Shaping an antibody against a bacterial NYN domain

An aspartate on a strand stands out in this site, where the other residues lie in helices and loops. It belongs to the target, an NYN domain-containing protein from Eubacteriales, and the binder is an antibody Fv. All structures and outcomes here come from a structural model, so they are plausible predictions that no experiment has checked.

Target: MKTAILVDGGFYTRRAQKVFGDISAKDRATELVNYCKRHLNSHGENNDLYRIFYYDCPPTSKRIYHPFLQKQVEQIILISGDSDFVSAAKLARREGIDFILDPLGAPIKPDLFEHIDGLRTCDKAYTQNVTAIHKK

Starting antibody: VH: QVQLQQSGSELVRPGASVKLSCKASGYNFTYVTMHWVKQRPGQGLEWIGTIRPATGRIYYDEKFKNKATLTVDTSSSTAFMQLSSLTSEDSAVYFCTRIDLRRLPGNGFDYWGQGTLVTVSA VL: QAVVTQESALTTSPGETVTLTCRSSTGAITEENYPNWVQEKPDHFFTGLIGDKGVRLPGVPARFSGSLIGHKAALTITGAQTEDESVYFCALPGNRYWVFGGGTKLTVL

Predicted structure:
Amino acid sequence: MKTAILVDGGFYTRRAQKVFGDISAKDRATELVNYCKRHLNSHGENNDLYRIFYYDCPPTSKRIYHPFLQKQVEQIILISGDSDFVSAAKLARREGIDFILDPLGAPIKPDLFEHIDGLRTCDKAYTQNVTAIHKK
Amino acid sequence: QVQLQQSGSELVRPGASVKLSCKASGYNFTYVTMHWVKQRPGQGLEWIGTIRPATGRIYYDEKFKNKATLTVDTSSSTAFMQLSSLTSEDSAVYFCTRIDLRRLPGNGFDYWGQGTLVTVSA
Amino acid sequence: QAVVTQESALTTSPGETVTLTCRSSTGAITEENYPNWVQEKPDHFFTGLIGDKGVRLPGVPARFSGSLIGHKAALTITGAQTEDESVYFCALPGNRYWVFGGGTKLTVL
Repeated sequence: MKTAILVDGGFYTRRAQKVFGDISAKDRATELVNYCKRHLNSHGENNDLYRIFYYDCPPTSKRIYHPFLQKQVEQIILISGDSDFVSAAKLARREGIDFILDPLGAPIKPDLFEHIDGLRTCDKAYTQNVTAIHKK
Repeated sequence: QVQLQQSGSELVRPGASVKLSCKASGYNFTYVTMHWVKQRPGQGLEWIGTIRPATGRIYYDEKFKNKATLTVDTSSSTAFMQLSSLTSEDSAVYFCTRIDLRRLPGNGFDYWGQGTLVTVSA
Repeated sequence: QAVVTQESALTTSPGETVTLTCRSSTGAITEENYPNWVQEKPDHFFTGLIGDKGVRLPGVPARFSGSLIGHKAALTITGAQTEDESVYFCALPGNRYWVFGGGTKLTVL
């Protein structure tokens, strides 16, 4: 599947620092690239990377979903914590695009969970919290 | 306790259609993907497809996309599979099973229905 | 689409350790495509044993363990019991599909 990977940069950096410790920005970027490659090889398939979108500010539905993606990708993988992504997930589903969230082991709200096509984690170090839904 | 209760055996003629049901209890029906699996005598298991009750998203194995139609009724926590244009090749036991999407890592086909026998007889 | 291959039959004895294997025709089995293991007991009684990343599913006895050995997945039964006489299926995930292996008939004598 042709795949876009969307990364909340602040969220990734904080989670990776907590789990793997503080490292150089270059080494963190290399780590992120390798992590994205794991997502692309998920389910034993070599998915085609369209693009990695890295967000320096916390993303919202308006910032992560663009109408042009409907013609370019079949799957969106969002590496982000819990935020207001329900509208983006609904738009992706309407356009036949798979919307997969990787919260790096962080819990998410029930309303987001009900609108995504799946949850995925590609490193067992991010699995300390197995509950995908928490009380609000 | 998680339970998947399937509908009773079906004896049907070639060319007919049949609709199988799988009623879920003991969990929130929106937490899972529901899957359907075919077993013919001596031929192991064939994955038919999956439906996500929360979103209505459906995937089929290519072999079954013109044979099976998956639906859900979230108000009754029931998954359905309709098989159309039945032939002798459709005579099998059909199972529903689930994957709990909240289990990370380690989700899988944890609970299975008891199976529904479909016999297509000339 | 992948062909998933398992031993057709294996024989063991009570108290012995037995290992069942699962191989994909399209490449190595890794942490990213870790298979499920499912047990079929008589009268079409199916239960899940091992999920993603080799995690035991609910209610599964500790004698069942999942692992990766080389490019294959393995189900190990440590201290086999007579009740473990069953058919064991490996299920390999794809992007939008699953593929089951042919199953391994385990006989415990």

Heavy and light chain residues carry the prefixes H: and L: and are numbered sequentially along each chain; target residues have no prefix. The aspartate, D98, initially forms salt bridges with H:R57 and L:R96 and a hydrogen bond with H:Y59. Each round mutates the template, the best design so far.

Q: What does H:T55→R / L:N95→W do?

A: Predicted affinity falls steeply. In the template, H:T55 in CDR-H2 rests against R93 and H115, while L:N95 in CDR-L3 touches M1 and hydrogen bonds to E45 and N47. The variant has no reliable pose. Arginine might repel R93, and tryptophan might crowd the polar site, but their effects cannot be separated.

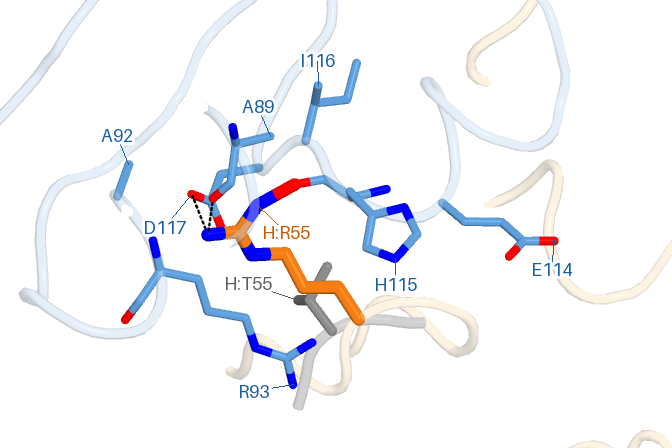
H:T55→R near R93, H115 and D117, with the old side chain gray, the new one orange and target residues blue. In every panel, a dashed line is a polar contact in that particular model; only those that persist from model to model count as bonds in the text.

Q: How does H:Y59→R / L:P93→E fare?

A: It ranks far lower. H:Y59 in CDR-H2 hydrogen bonds to D98, and L:P93 in CDR-L3 lies against H43. The model cannot place the variant with confidence, so new contacts are unknown. Losing either the tyrosine's bond or the proline's rigidity could be responsible.

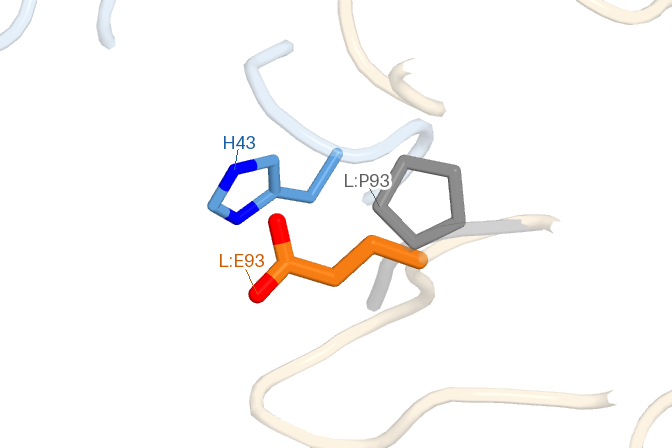
L:P93→E beside H43, with the variant laid onto the template's pose.

Q: What about H:T55→A / H:R103→Y?

A: Predicted binding is essentially unchanged. H:A55 trades threonine's packing on R93 and H115 for a hydrogen bond from its backbone to R93. In CDR-H3, H:R103 only grazes V130, whereas tyrosine packs against T131. Either both changes matter little or they cancel, and the template stays.

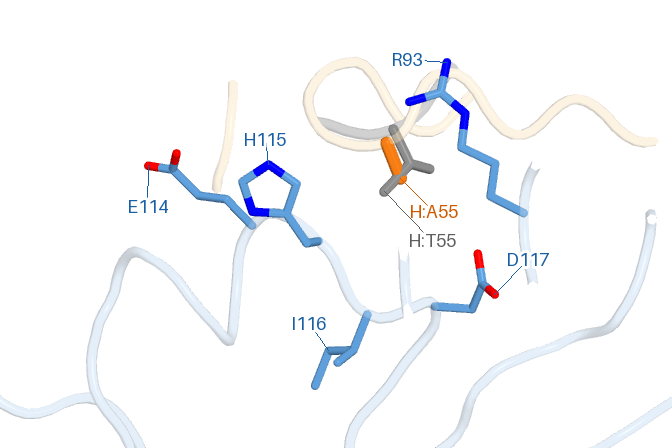
H:T55→A with R93, E114 and H115 nearby.

Q: What follows from H:R103→V / L:N95→H?

A: The modelled interaction gets weaker. H:V103 remains peripheral, brushing N129 and V130. L:H95 keeps the bond to N47 and the one from its backbone to E45, but loses asparagine's other bond to E45. That loss may contribute, and a new salt bridge from L:E31 to K124 does not rescue the pair.

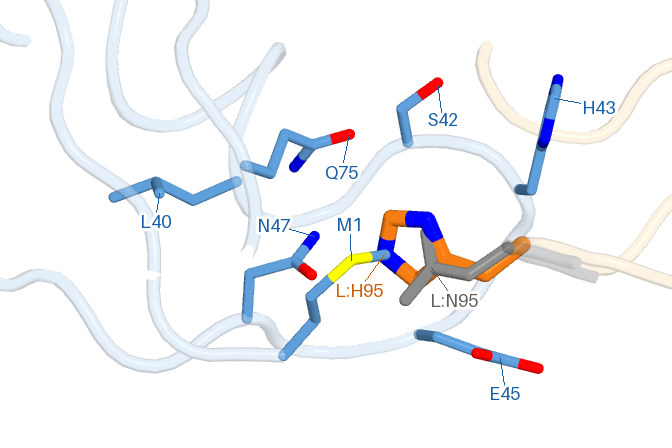
L:N95→H among M1, E45 and N47.

Q: What happens with L:N33→A / L:R96→Y?

A: The variant is predicted to bind much more weakly. In CDR-L1, alanine keeps the contact of L:N33 with H43 but loses G44. In CDR-L3, tyrosine still touches M1 and hydrogen bonds to Q75, but cannot replace the salt bridge from L:R96 to D98. The pose shifts: H:R52 leaves the F113 backbone for D98, and CDR-H2 loses its packing on E114 and H115. Removing a positive partner of D98 may prompt this rearrangement.

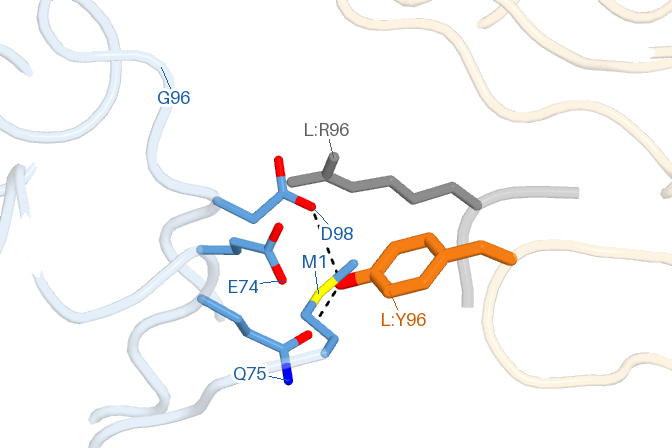
L:R96→Y with M1, Q75 and D98.

Q: What does L:N95→Y do alone?

A: It is predicted to impair binding severely. No dependable pose emerges, and this time the substitution itself accounts for the result. Asparagine's compact amide can both donate and accept hydrogen bonds between E45 and N47, where a large ring probably fits poorly. That reading also suits the tryptophan and histidine variants.

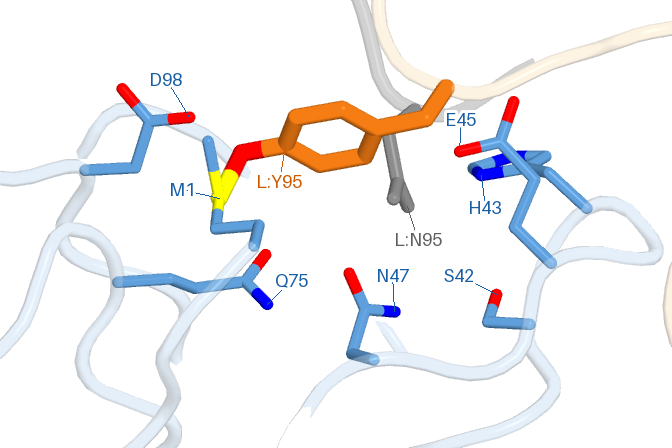
L:N95→Y near M1, E45 and N47.

Q: And H:T55→I alone?

A: Predicted affinity rises. Isoleucine retains threonine's packing against R93 and H115 and reaches D117 too. It is branched like threonine but larger and nonpolar, so it probably covers more of these side chains; even charged residues offer carbon surface to pack against. H:I55 enters the template.

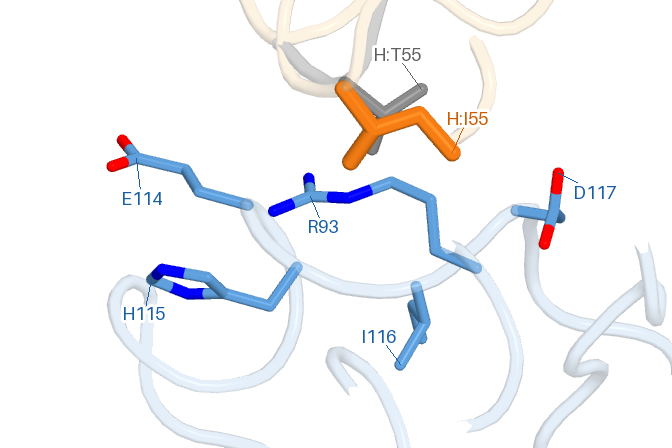
H:T55→I beside R93, H115 and D117.

Q: What comes of H:N107→Q / L:K53→M?

A: The pair is predicted to bind more tightly. H:N107 in CDR-H3 has no persistent target contact, and glutamine just reaches L119. L:K53 in CDR-L2 lies against K124, placing like charges together. Methionine keeps that packing, adds C122 and bonds to K124 through its backbone. Relief of repulsion is a plausible reason, though neither mutation is tested alone. Both are carried forward.

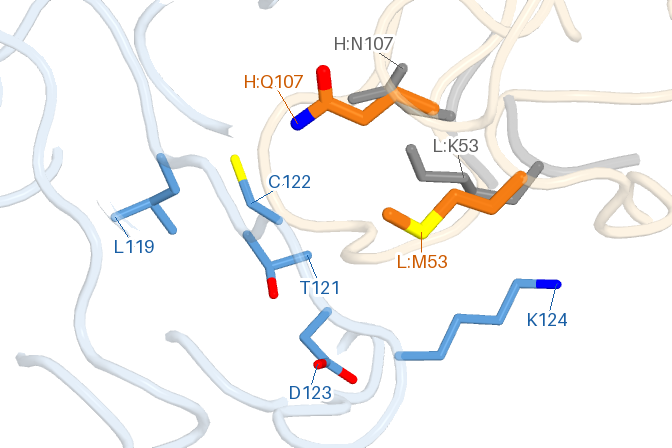
L:K53→M and H:N107→Q near L119, C122 and K124.

Q: How does H:R57→K / H:L104→N compare?

A: It ranks lower. In CDR-H2, lysine preserves arginine's salt bridges to D98 and D117 and its bond to the I97 backbone, but loses packing on R93. H:L104 in CDR-H3 packs against L119, R120, T121 and Q128, sharing a backbone hydrogen bond with Q128. Asparagine keeps L119 and hydrogen bonds to T121 instead. The new polar bonds apparently do not repay the lost packing.

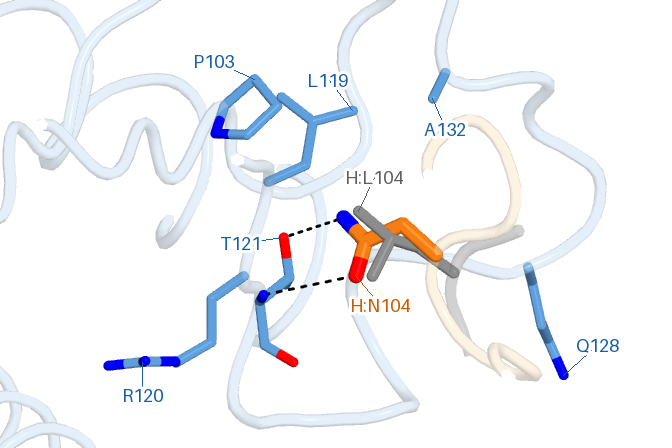
H:L104→N among L119, T121 and Q128.

Q: What is the effect of H:L104→R / L:P93→L?

A: The modelled interaction gets much weaker. H:R104 lets go of Q128, makes backbone bonds with L119 and T121, and packs on R120 and C122. L:L93 touches H43 as proline does. The pose moves, however, and CDR-H2 loses packing on E114 and D117 along with the salt bridge from H:R57 to D98. Either a charge next to R120 or a looser CDR-L3 might cause the shift.

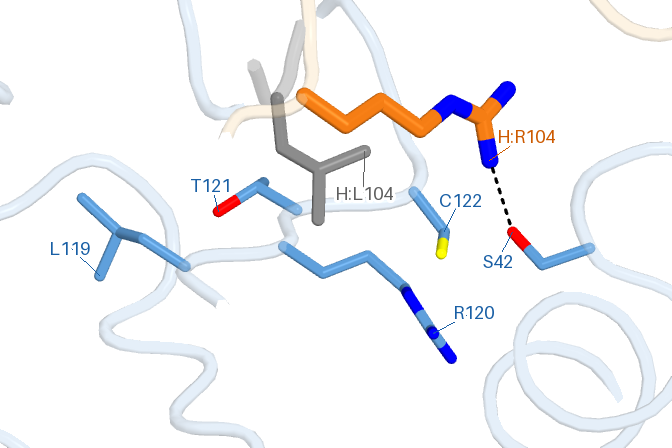
H:L104→R near L119, R120, T121 and C122, with the old binder laid onto the new pose.

Q: What does H:R103→L / H:L104→F bring?

A: Predicted affinity drops. H:R103 has no lasting contact in this template, and leucine only skims T131. H:F104 packs against T121 and T127 but gives up L119, R120 and Q128, including the backbone bond. Being hydrophobic seems insufficient here, perhaps because a flat ring has the wrong shape.

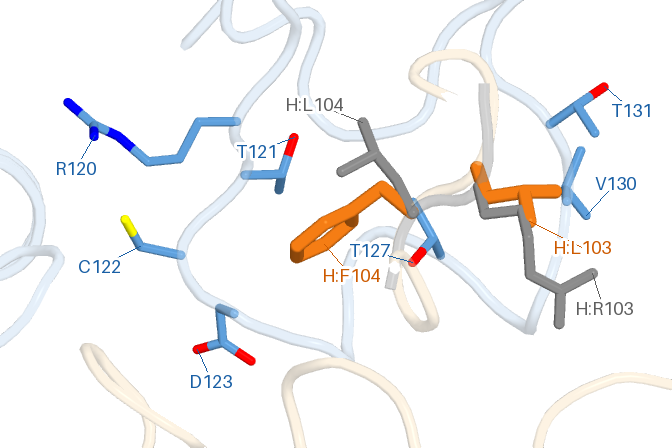
H:L104→F and H:R103→L near T121, T127 and T131.

Q: What about H:R52→K / L:Y97→K?

A: This is predicted to impair binding heavily. H:R52 in CDR-H2 hydrogen bonds to the backbone of F113 and I116, a task suited to arginine's broad, forked tip; lysine pairs with D98 instead. L:Y97 in CDR-L3 packs on and bonds to E45, while its replacement finds no stable partner despite the complementary charge. The light chain gains bonds to H43 and G44, but contacts with E114, I133 and R38 are lost.

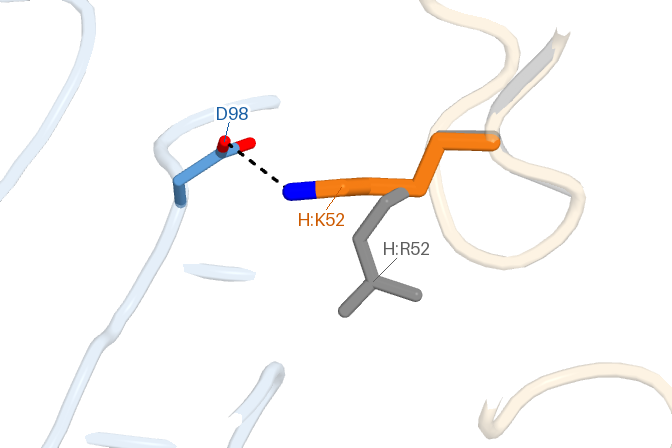
H:R52→K and D98, with the old binder laid onto the new pose.

Q: Where does H:T30→Y / H:Y59→F lead?

A: It ranks far below the template. H:T30 in CDR-H1 lightly touches F113 and E114, and tyrosine merely grazes R93. H:F59 lacks the hydroxyl that bonds to D98, loses the packing there as well, and only brushes M1. H:R57 also moves its backbone partner from I97 to G96. The hydroxyl may organize this region, although the change at H:30 could share the blame.

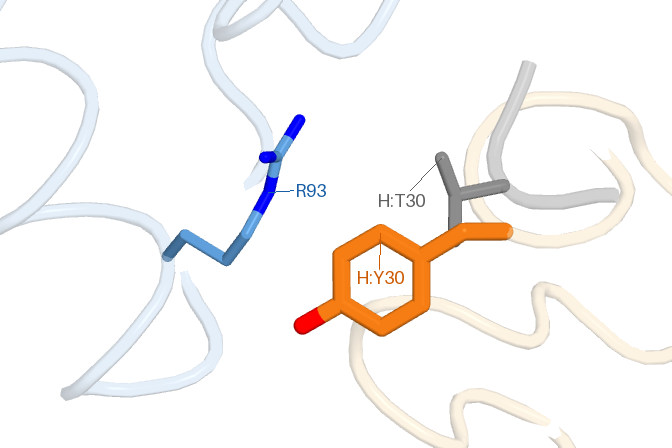
H:T30→Y near R93, with the old binder laid onto the new pose.

Q: What results from H:R102→S / H:L104→I?

A: The pair is predicted to improve binding. In CDR-H3, serine keeps arginine's contacts with F113 and I133, suggesting the long charged side chain is dispensable. H:I104 retains L119 and exchanges R120, T121 and Q128 for T127 and A132, giving up the backbone bond. Meanwhile H:T30 and H:Y31 pack onto E114, and H:Y31 onto I133. A smaller H:102, a better-fitting H:104 or both may let the heavy chain settle closer. Both mutations are kept.

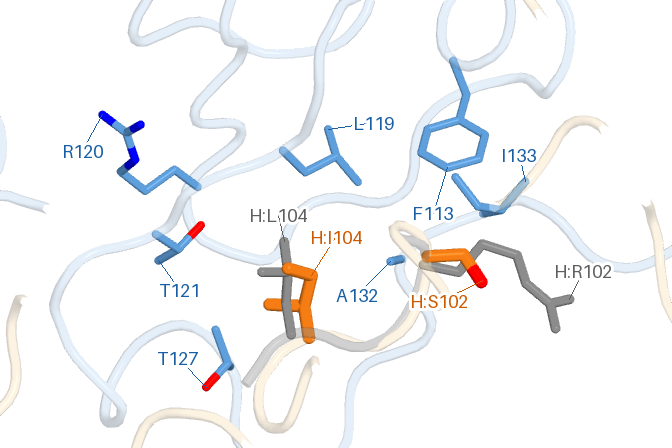
H:L104→I and H:R102→S among F113, L119, T127, A132 and I133.

The best design overall carries H:T55→I / H:R102→S / H:L104→I / H:N107→Q / L:K53→M. It ranks far higher than the start, with a confidently modelled interface.

Final antibody: VH: QVQLQQSGSELVRPGASVKLSCKASGYNFTYVTMHWVKQRPGQGLEWIGTIRPAIGRIYYDEKFKNKATLTVDTSSSTAFMQLSSLTSEDSAVYFCTRIDLSRIPGQGFDYWGQGTLVTVSA VL: QAVVTQESALTTSPGETVTLTCRSSTGAITEENYPNWVQEKPDHFFTGLIGDMGVRLPGVPARFSGSLIGHKAALTITGAQTEDESVYFCALPGNRYWVFGGGTKLTVL

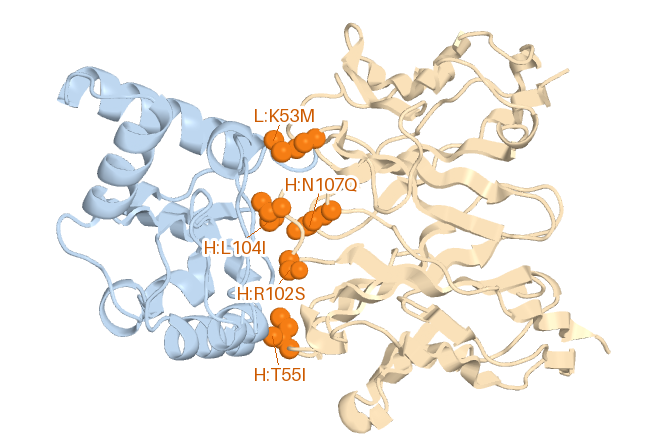
The whole final complex, with the target pale blue, the binder pale orange and side chains that differ from the start as orange spheres.

Q: What does this target want from a binder?

A: The predictions favor keeping its polar anchors: H:R57, H:Y59 and L:R96 around D98, H:R52 at the backbone of F113 and I116, and L:N95 with L:Y97 at the loop bearing E45. Around these they favor nonpolar, non-aromatic packing, with isoleucine at H:55 against R93, H115 and D117, isoleucine at H:104 against L119, T127 and A132, and neutral methionine at L:53 beside K124. Serine suffices at H:102, and H:103 appears peripheral.

The clearest thing to avoid is a bulky ring at L:95. Evidence from paired mutations also argues against replacing L:P93, putting polar or aromatic residues at H:104, stripping D98 of its partners, or assuming that lysine can stand in for arginine.